The starting design was a 123-residue nanobody modelled against an archaeal MIP18 family-like domain-containing protein.

Target sequence: MPTEKEVIAALKQIIDPHSNISVYEMGLISELKVSKSSVSLTFRPTSQFCPLGVQLAHNIQRRLKQLKGTEKADVKVIGHVHEQMINKSLSEV

Starting nanobody: EVQLVESGGGLVQAGGSLRLFCAASGFNFDFYSDSWLRQAPGKRREWVALIDDDGNTKYADSVKDRFTISRDNAKNTVSLQMNSLKPEDTAIYFCARFVIDIGGELVTARYYWGQGTQVTVSS

Modelled complex:
């Protein structure tokens, strides 16, 4: 089963290439919830227009699903002008 | 070949109306969202309006209730109806398409841009 420490460690490995600081240390993650077999969080990209926010959001989802015992990883994007479409793409697995 | 071509710009008096068109060709993506942006002389490019692939729209506060974005999927065109124009609406207007491409494990996103069309609002 995933632990909060394991989730935070994974998030610290995901680097925003503009800053070279992890998405976690930049404060881009909020509403982190870790349960028996699922992880959910909210991700706010640094720019409401940047395509990189999409790639980072998908990378976050993929890394969380790779954690041992994780069956579901819900990543919700806020603060992007295209957030509805981005969130639609995240729900496609 | 992917292209976005804007048209419909011109000179108009304050209080007037103008309709911009953007013709899209060569796109083959399931996830896309179309936008109009503008850049006034000496200023940064700013977002104006957006229509996503489900038809949901959003507007910048400065143009809300005056501008309307719409899309004709049969003609593969996006339009911007601009009413109650003000001199501060003077800018080069760009059509942009934001695309998300899911290719197995690799997800990419990018913008495609038109060349821009000039809108000049005289007082």

Residues are numbered sequentially along each chain, not by an antibody scheme. The binder's CDR3 laid F98, I100, A109 and Y111 across a largely hydrophobic target surface that included F49, P51, V54, M85 and I86. Binder S33 and Y111 hydrogen-bonded to target H82, while binder K58 and Y111 bonded to the target backbone at V81 and F49, respectively. Along a target helix, binder F31 rested against M85, K88, S89 and E92, and binder D53 and D54 formed salt bridges with that same K88.

All structures and binding changes here were computed predictions, not measurements.

## Variant 1: N56→D

N56→D was expected to make binding neither stronger nor weaker. This CDR2 position only grazed target Q84 as either amide or acid, so the new charge apparently had little to act on. The starting design remained the running best.

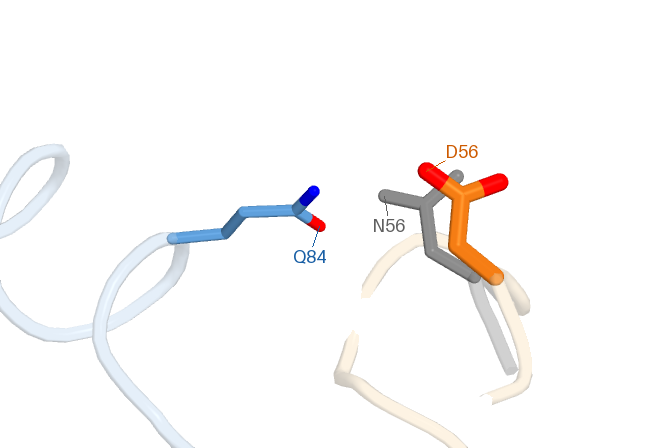
N56→D beside target Q84, with the old side chain gray, the new one orange and the target blue. Here and below, any dashes link polar atoms that lie close in one sampled model; some don't hold up in repeat predictions, and the text doesn't count them.

## Variant 2: S33→Y

S33→Y made for a far worse predicted binder. The small CDR1 serine had hydrogen-bonded to target H82 and fitted against H82 and M85. With tyrosine, the binder could not be placed reliably, perhaps because the ring had no room. Serine was kept.

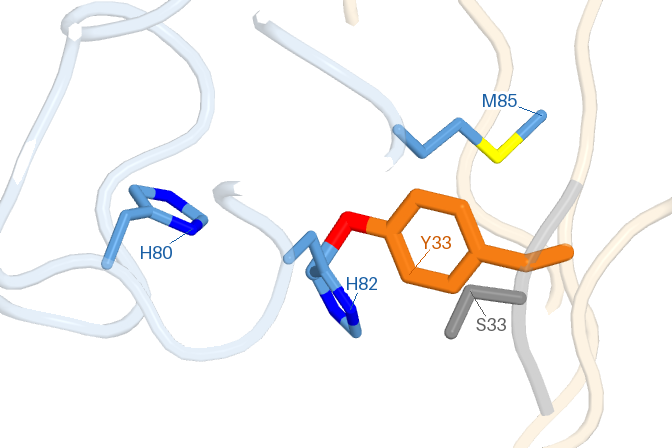
S33→Y with target H80, H82 and M85.

## Variant 3: F98→L

Prediction placed F98→L level with the running best. Leucine retained target H82 and M85 but no longer reached P51, V54 or H80. New contacts may have compensated: binder N56 met target Q84, and the backbone of binder A109 hydrogen-bonded to target Q55. The mutation was not adopted.

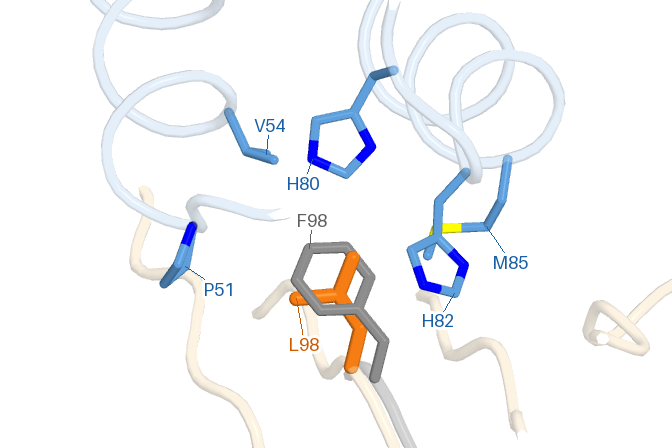
F98→L among target P51, V54, H80, H82 and M85.

## Variant 4: N28→T/L106→G

Under N28→T/L106→G, modelled affinity hardly moved. Neither position, in CDR1 and CDR3 respectively, engaged the target consistently before or after, and a lost contact between binder L50 and target H82 had no evident cost. The pair was set aside.

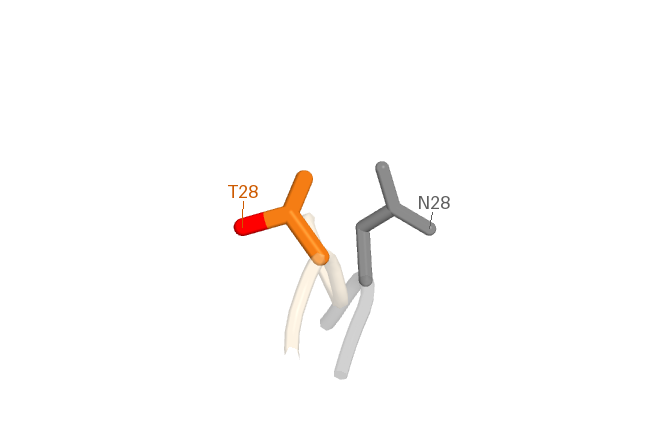
N28→T, with no target residue close enough to draw.

## Variant 5: D30→N

There was reason to expect about the same binding from D30→N. Neither side chain found a lasting partner on the target, and simply removing this CDR1 charge seemed to accomplish little. The starting design stood.

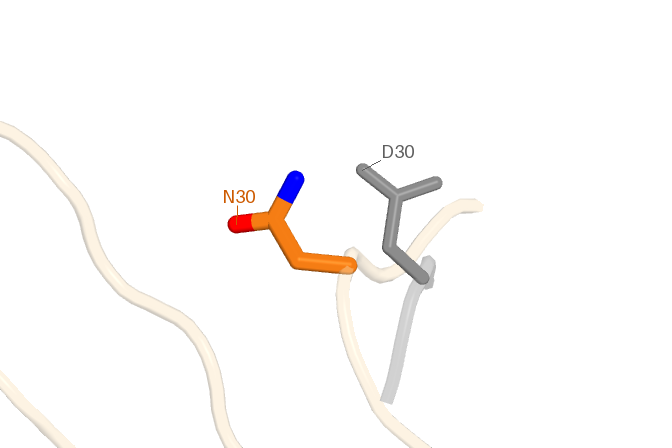
D30→N, with no target residue near enough to show.

## Variant 6: F31→V

F31→V yielded a worse binder in the prediction. Phenylalanine had spanned target M85, K88, S89 and E92, whereas valine reached only M85, and binder S33 also lost its packing against target H82. A short, branched side chain probably covered too little of the helix, and it was rejected.

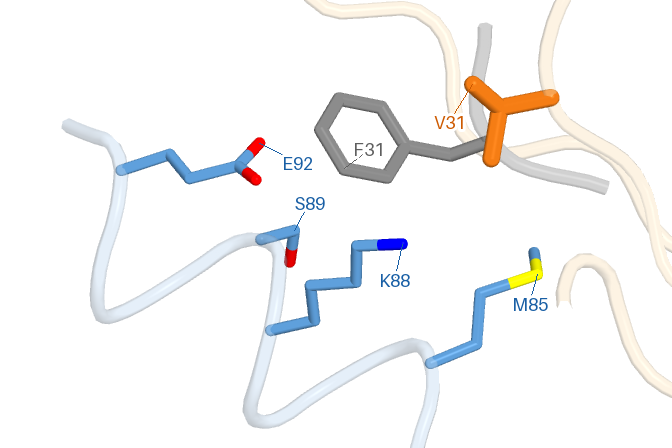
F31→V facing target M85, K88, S89 and E92.

## Variant 7: S35→R

The computation put S35→R far below the running best. Serine at this CDR1 position had only brushed target H82, while arginine pressed against it. The added contact did not explain the loss, although confining a large, charged group there may have been costly. Serine stayed.

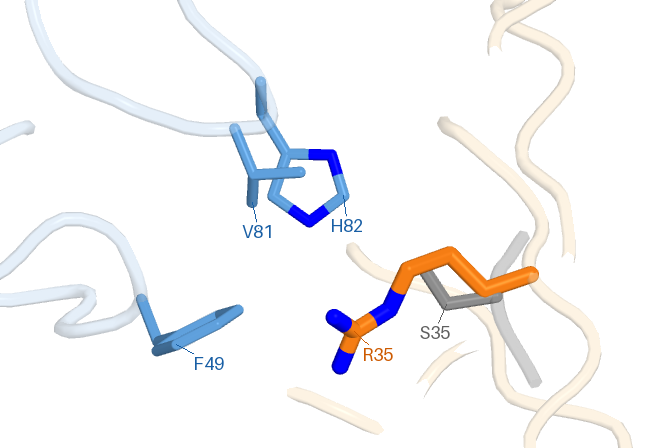
S35→R near target F49, V81 and H82.

## Variant 8: S35→Y

With S35→Y, predicted affinity fell steeply. Tyrosine also lay against target H82, but the hydrogen bonds from binder K58 to target V81 and from binder Y111 to H82 disappeared. Since chemically different large residues both fared badly, limited space was the likely common cause. This mutation was dropped too.

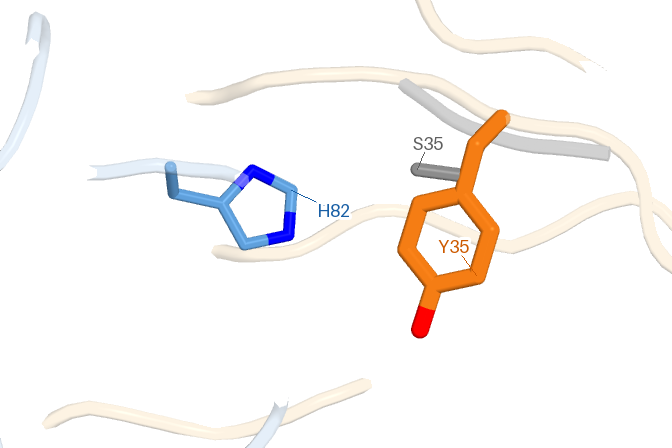
S35→Y next to target H82.

## Variant 9: D30→R

D30→R was expected to strengthen binding. Aspartate had made no steady contact, but arginine formed a salt bridge with target E92. Because neutral asparagine had changed little, the benefit probably came from a long, positive side chain reaching the glutamate, more than from removal of the acid. This variant became the running best.

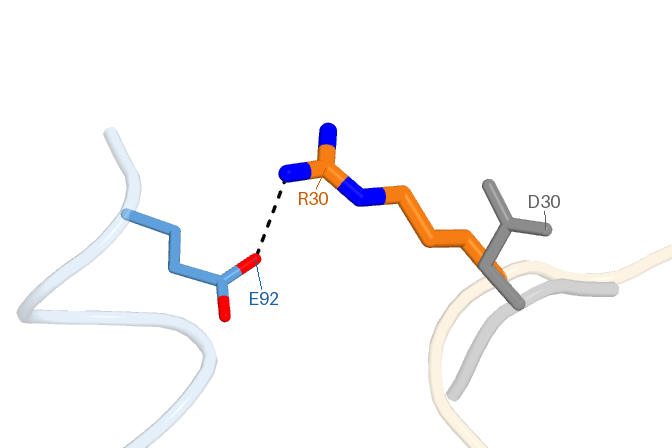
D30→R with target E92.

## Variant 10: D53→S

D53→S left the binder essentially unchanged in predicted strength. The CDR2 salt bridge to target K88 was lost, and serine only skimmed target M85, which gained contact with binder D52 while losing binder S33 and F98. Neighbouring D54 may have sufficed as the binder's partner for K88. The mutation was not carried forward.

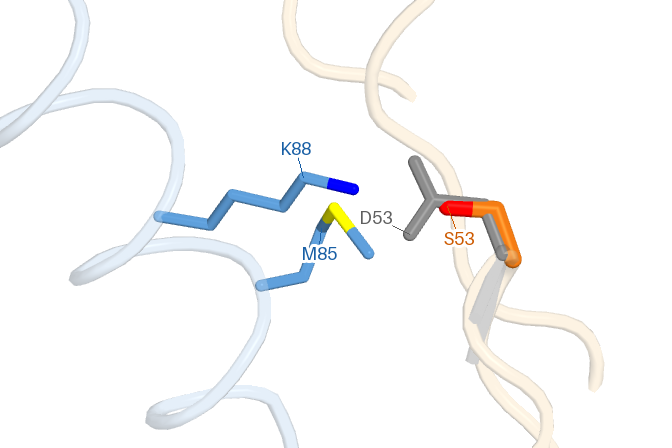
D53→S beside target M85 and K88.

## Variant 11: F31→Y

Modelling placed F31→Y above the running best. The ring still covered target M85, K88 and S89, and its new hydroxyl hydrogen-bonded to E92. Elsewhere, binder N56 gained contact with target Q84, and binder I102 lost contact with target V93. Tyrosine plausibly suited a helix face offering both nonpolar surface and a carboxylate. It joined R30 in the running best.

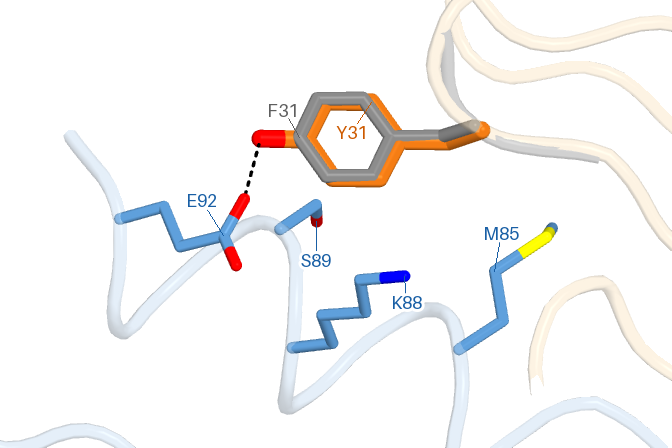
F31→Y against target M85, K88, S89 and E92.

## Variant 12: N28→T/D101→Y

Under N28→T/D101→Y, computed affinity rose. Neither position touched the target steadily before or after, although binder E105 now settled against target R62. An indirect adjustment of CDR3 was possible, but neither mutation was tested alone, so neither could be credited. Both were carried forward with R30 and Y31.

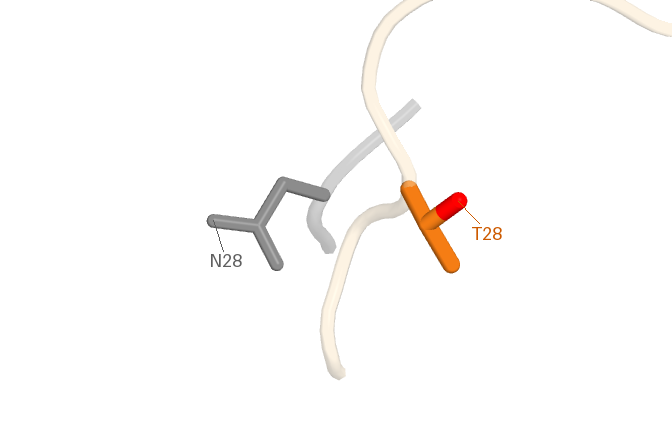
N28→T, with no target residue within drawing range.

## Variant 13: Y31→N

There was reason to expect much weaker binding from Y31→N. Asparagine scarcely reached target M85 and gave up both the ring's coverage of the helix and its hydrogen bond to E92. Binder R30 also lost its salt bridge to E92, and binder E105 parted from target R62. A small polar group was apparently no substitute, and tyrosine was retained.

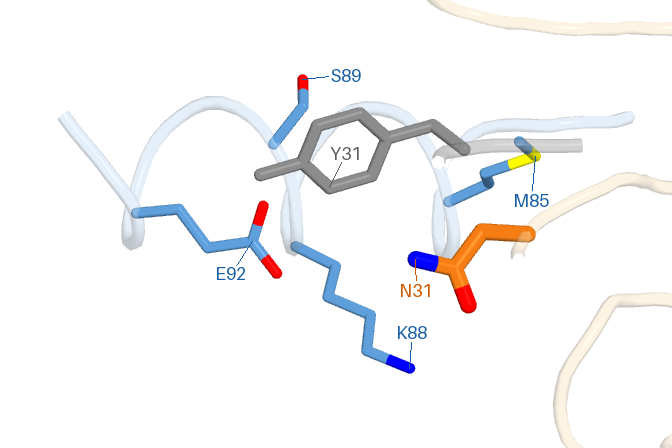
Y31→N with target M85, K88, S89 and E92.

## Variant 14: K58→V

K58→V made for a far poorer modelled binder. The CDR2 lysine had hydrogen-bonded to the backbone of target V81, whereas valine made no lasting contact. Its short side chain has no hydrogen-bond donor, which probably left this target loop less well held. Lysine stayed.

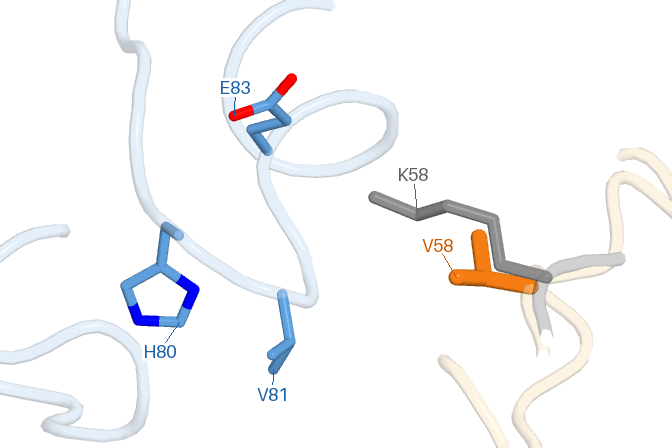
K58→V near target H80, V81 and E83.

## Variant 15: Y111→V

Prediction ranked Y111→V far beneath the running best. Tyrosine had lain against target F49, P51 and H82 while hydrogen-bonding to the F49 backbone. Valine offered neither ring nor hydroxyl, and no dependable binding arrangement emerged, suggesting that Y111 anchored CDR3. The mutation was discarded.

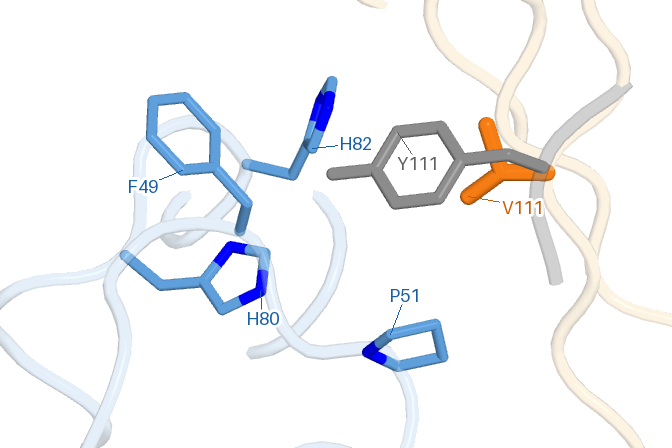
Y111→V laid onto the earlier design's pose, with target F49, P51, H80 and H82.

## Variant 16: Y31→M

With Y31→M, predicted affinity dropped sharply. Methionine still touched target M85, K88 and S89 but lost E92, including the hydrogen bond. Binder E105 also left target R62, while binder L50 gained target H82. Together with valine and asparagine, this result suggested a preference for a rigid aromatic ring at position 31. The running best was unchanged.

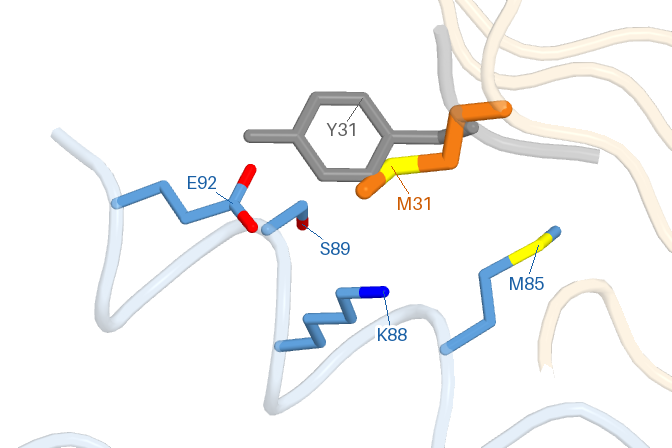
Y31→M alongside target M85, K88, S89 and E92.

## Variant 17: I100→L/Y111→F

I100→L/Y111→F was expected to weaken binding greatly. Leucine altered the branching of a side chain that had fitted against target V54, M85 and I86, and phenylalanine removed the hydroxyl from the residue bonded to the target F49 backbone. The resulting complex was too uncertain to interpret, and either mutation, or both, could have been responsible. Neither was kept.

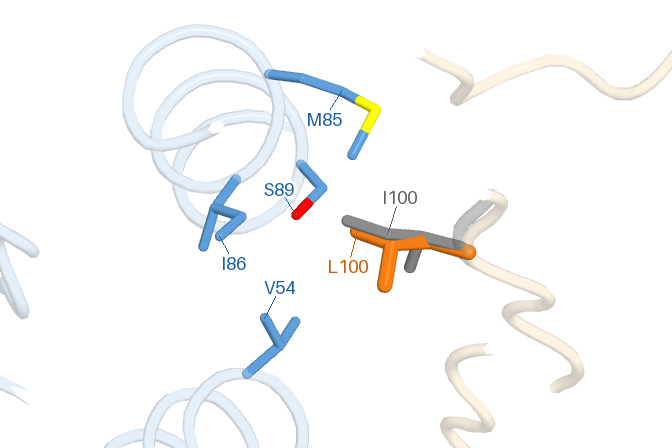
I100→L among target V54, M85, I86 and S89.

## Variant 18: A109→D

A109→D produced a much worse predicted binder. Alanine had nestled against target P51 and V54, but aspartate kept only V54. Binder F98 also lost target P51, and binder Y111 lost both its packing and its hydrogen bond at target F49. A carboxylate on this nonpolar patch probably unsettled the neighbouring side chains. Alanine was retained.

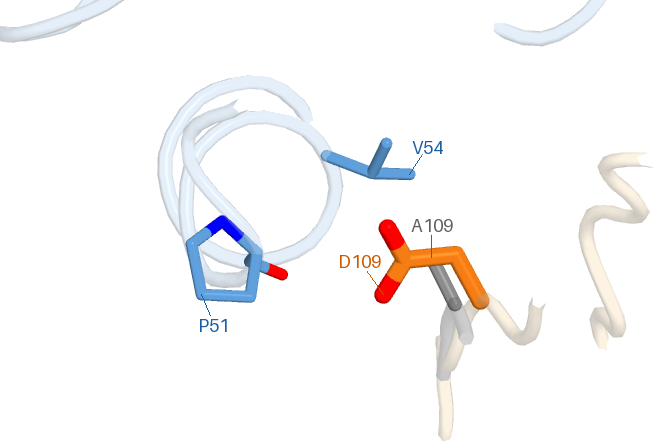
A109→D facing target P51 and V54.

## The final design

The best design overall was variant 12, carrying N28→T/D30→R/F31→Y/D101→Y. It was predicted to bind far better than the starting design, with a confidently modelled interface.

Final sequence: EVQLVESGGGLVQAGGSLRLFCAASGFTFRYYSDSWLRQAPGKRREWVALIDDDGNTKYADSVKDRFTISRDNAKNTVSLQMNSLKPEDTAIYFCARFVIYIGGELVTARYYWGQGTQVTVSS

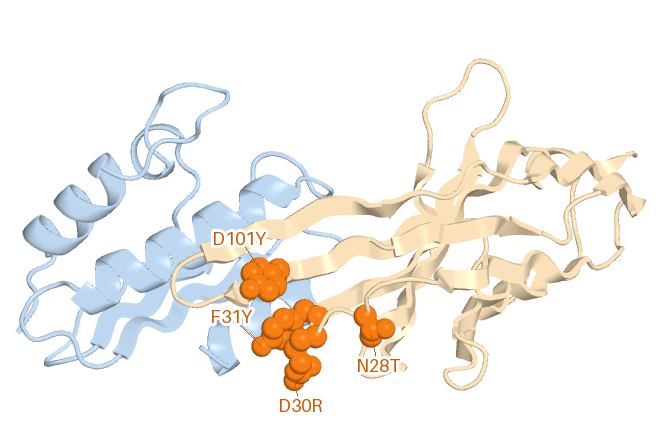
The final complex, with the target pale blue, the binder pale orange and the side chains that differ from the start as orange spheres.

The predictions favored a binder that covered the target's F49, P51 and V54 with uncharged, largely hydrophobic CDR3 side chains: tyrosine at 111, small alanine at 109 and, less certainly, isoleucine at 100. Position 98 accepted phenylalanine or leucine. At the target loop bearing V81 and H82, they favored small serines at binder positions 33 and 35 and a lysine at 58 to reach the backbone. Along the target helix from M85 to E92, they favored an aromatic residue at binder position 31, preferably tyrosine, and arginine at 30, both engaging E92. Binder acids paired with target K88, although D53 was dispensable.

The changes to avoid, on these predictions, were bulk at binder position 33 or 35, loss of the ring at 31 or 111, a short nonpolar residue at 58, an acid at 109, and the seemingly conservative pair I100→L/Y111→F.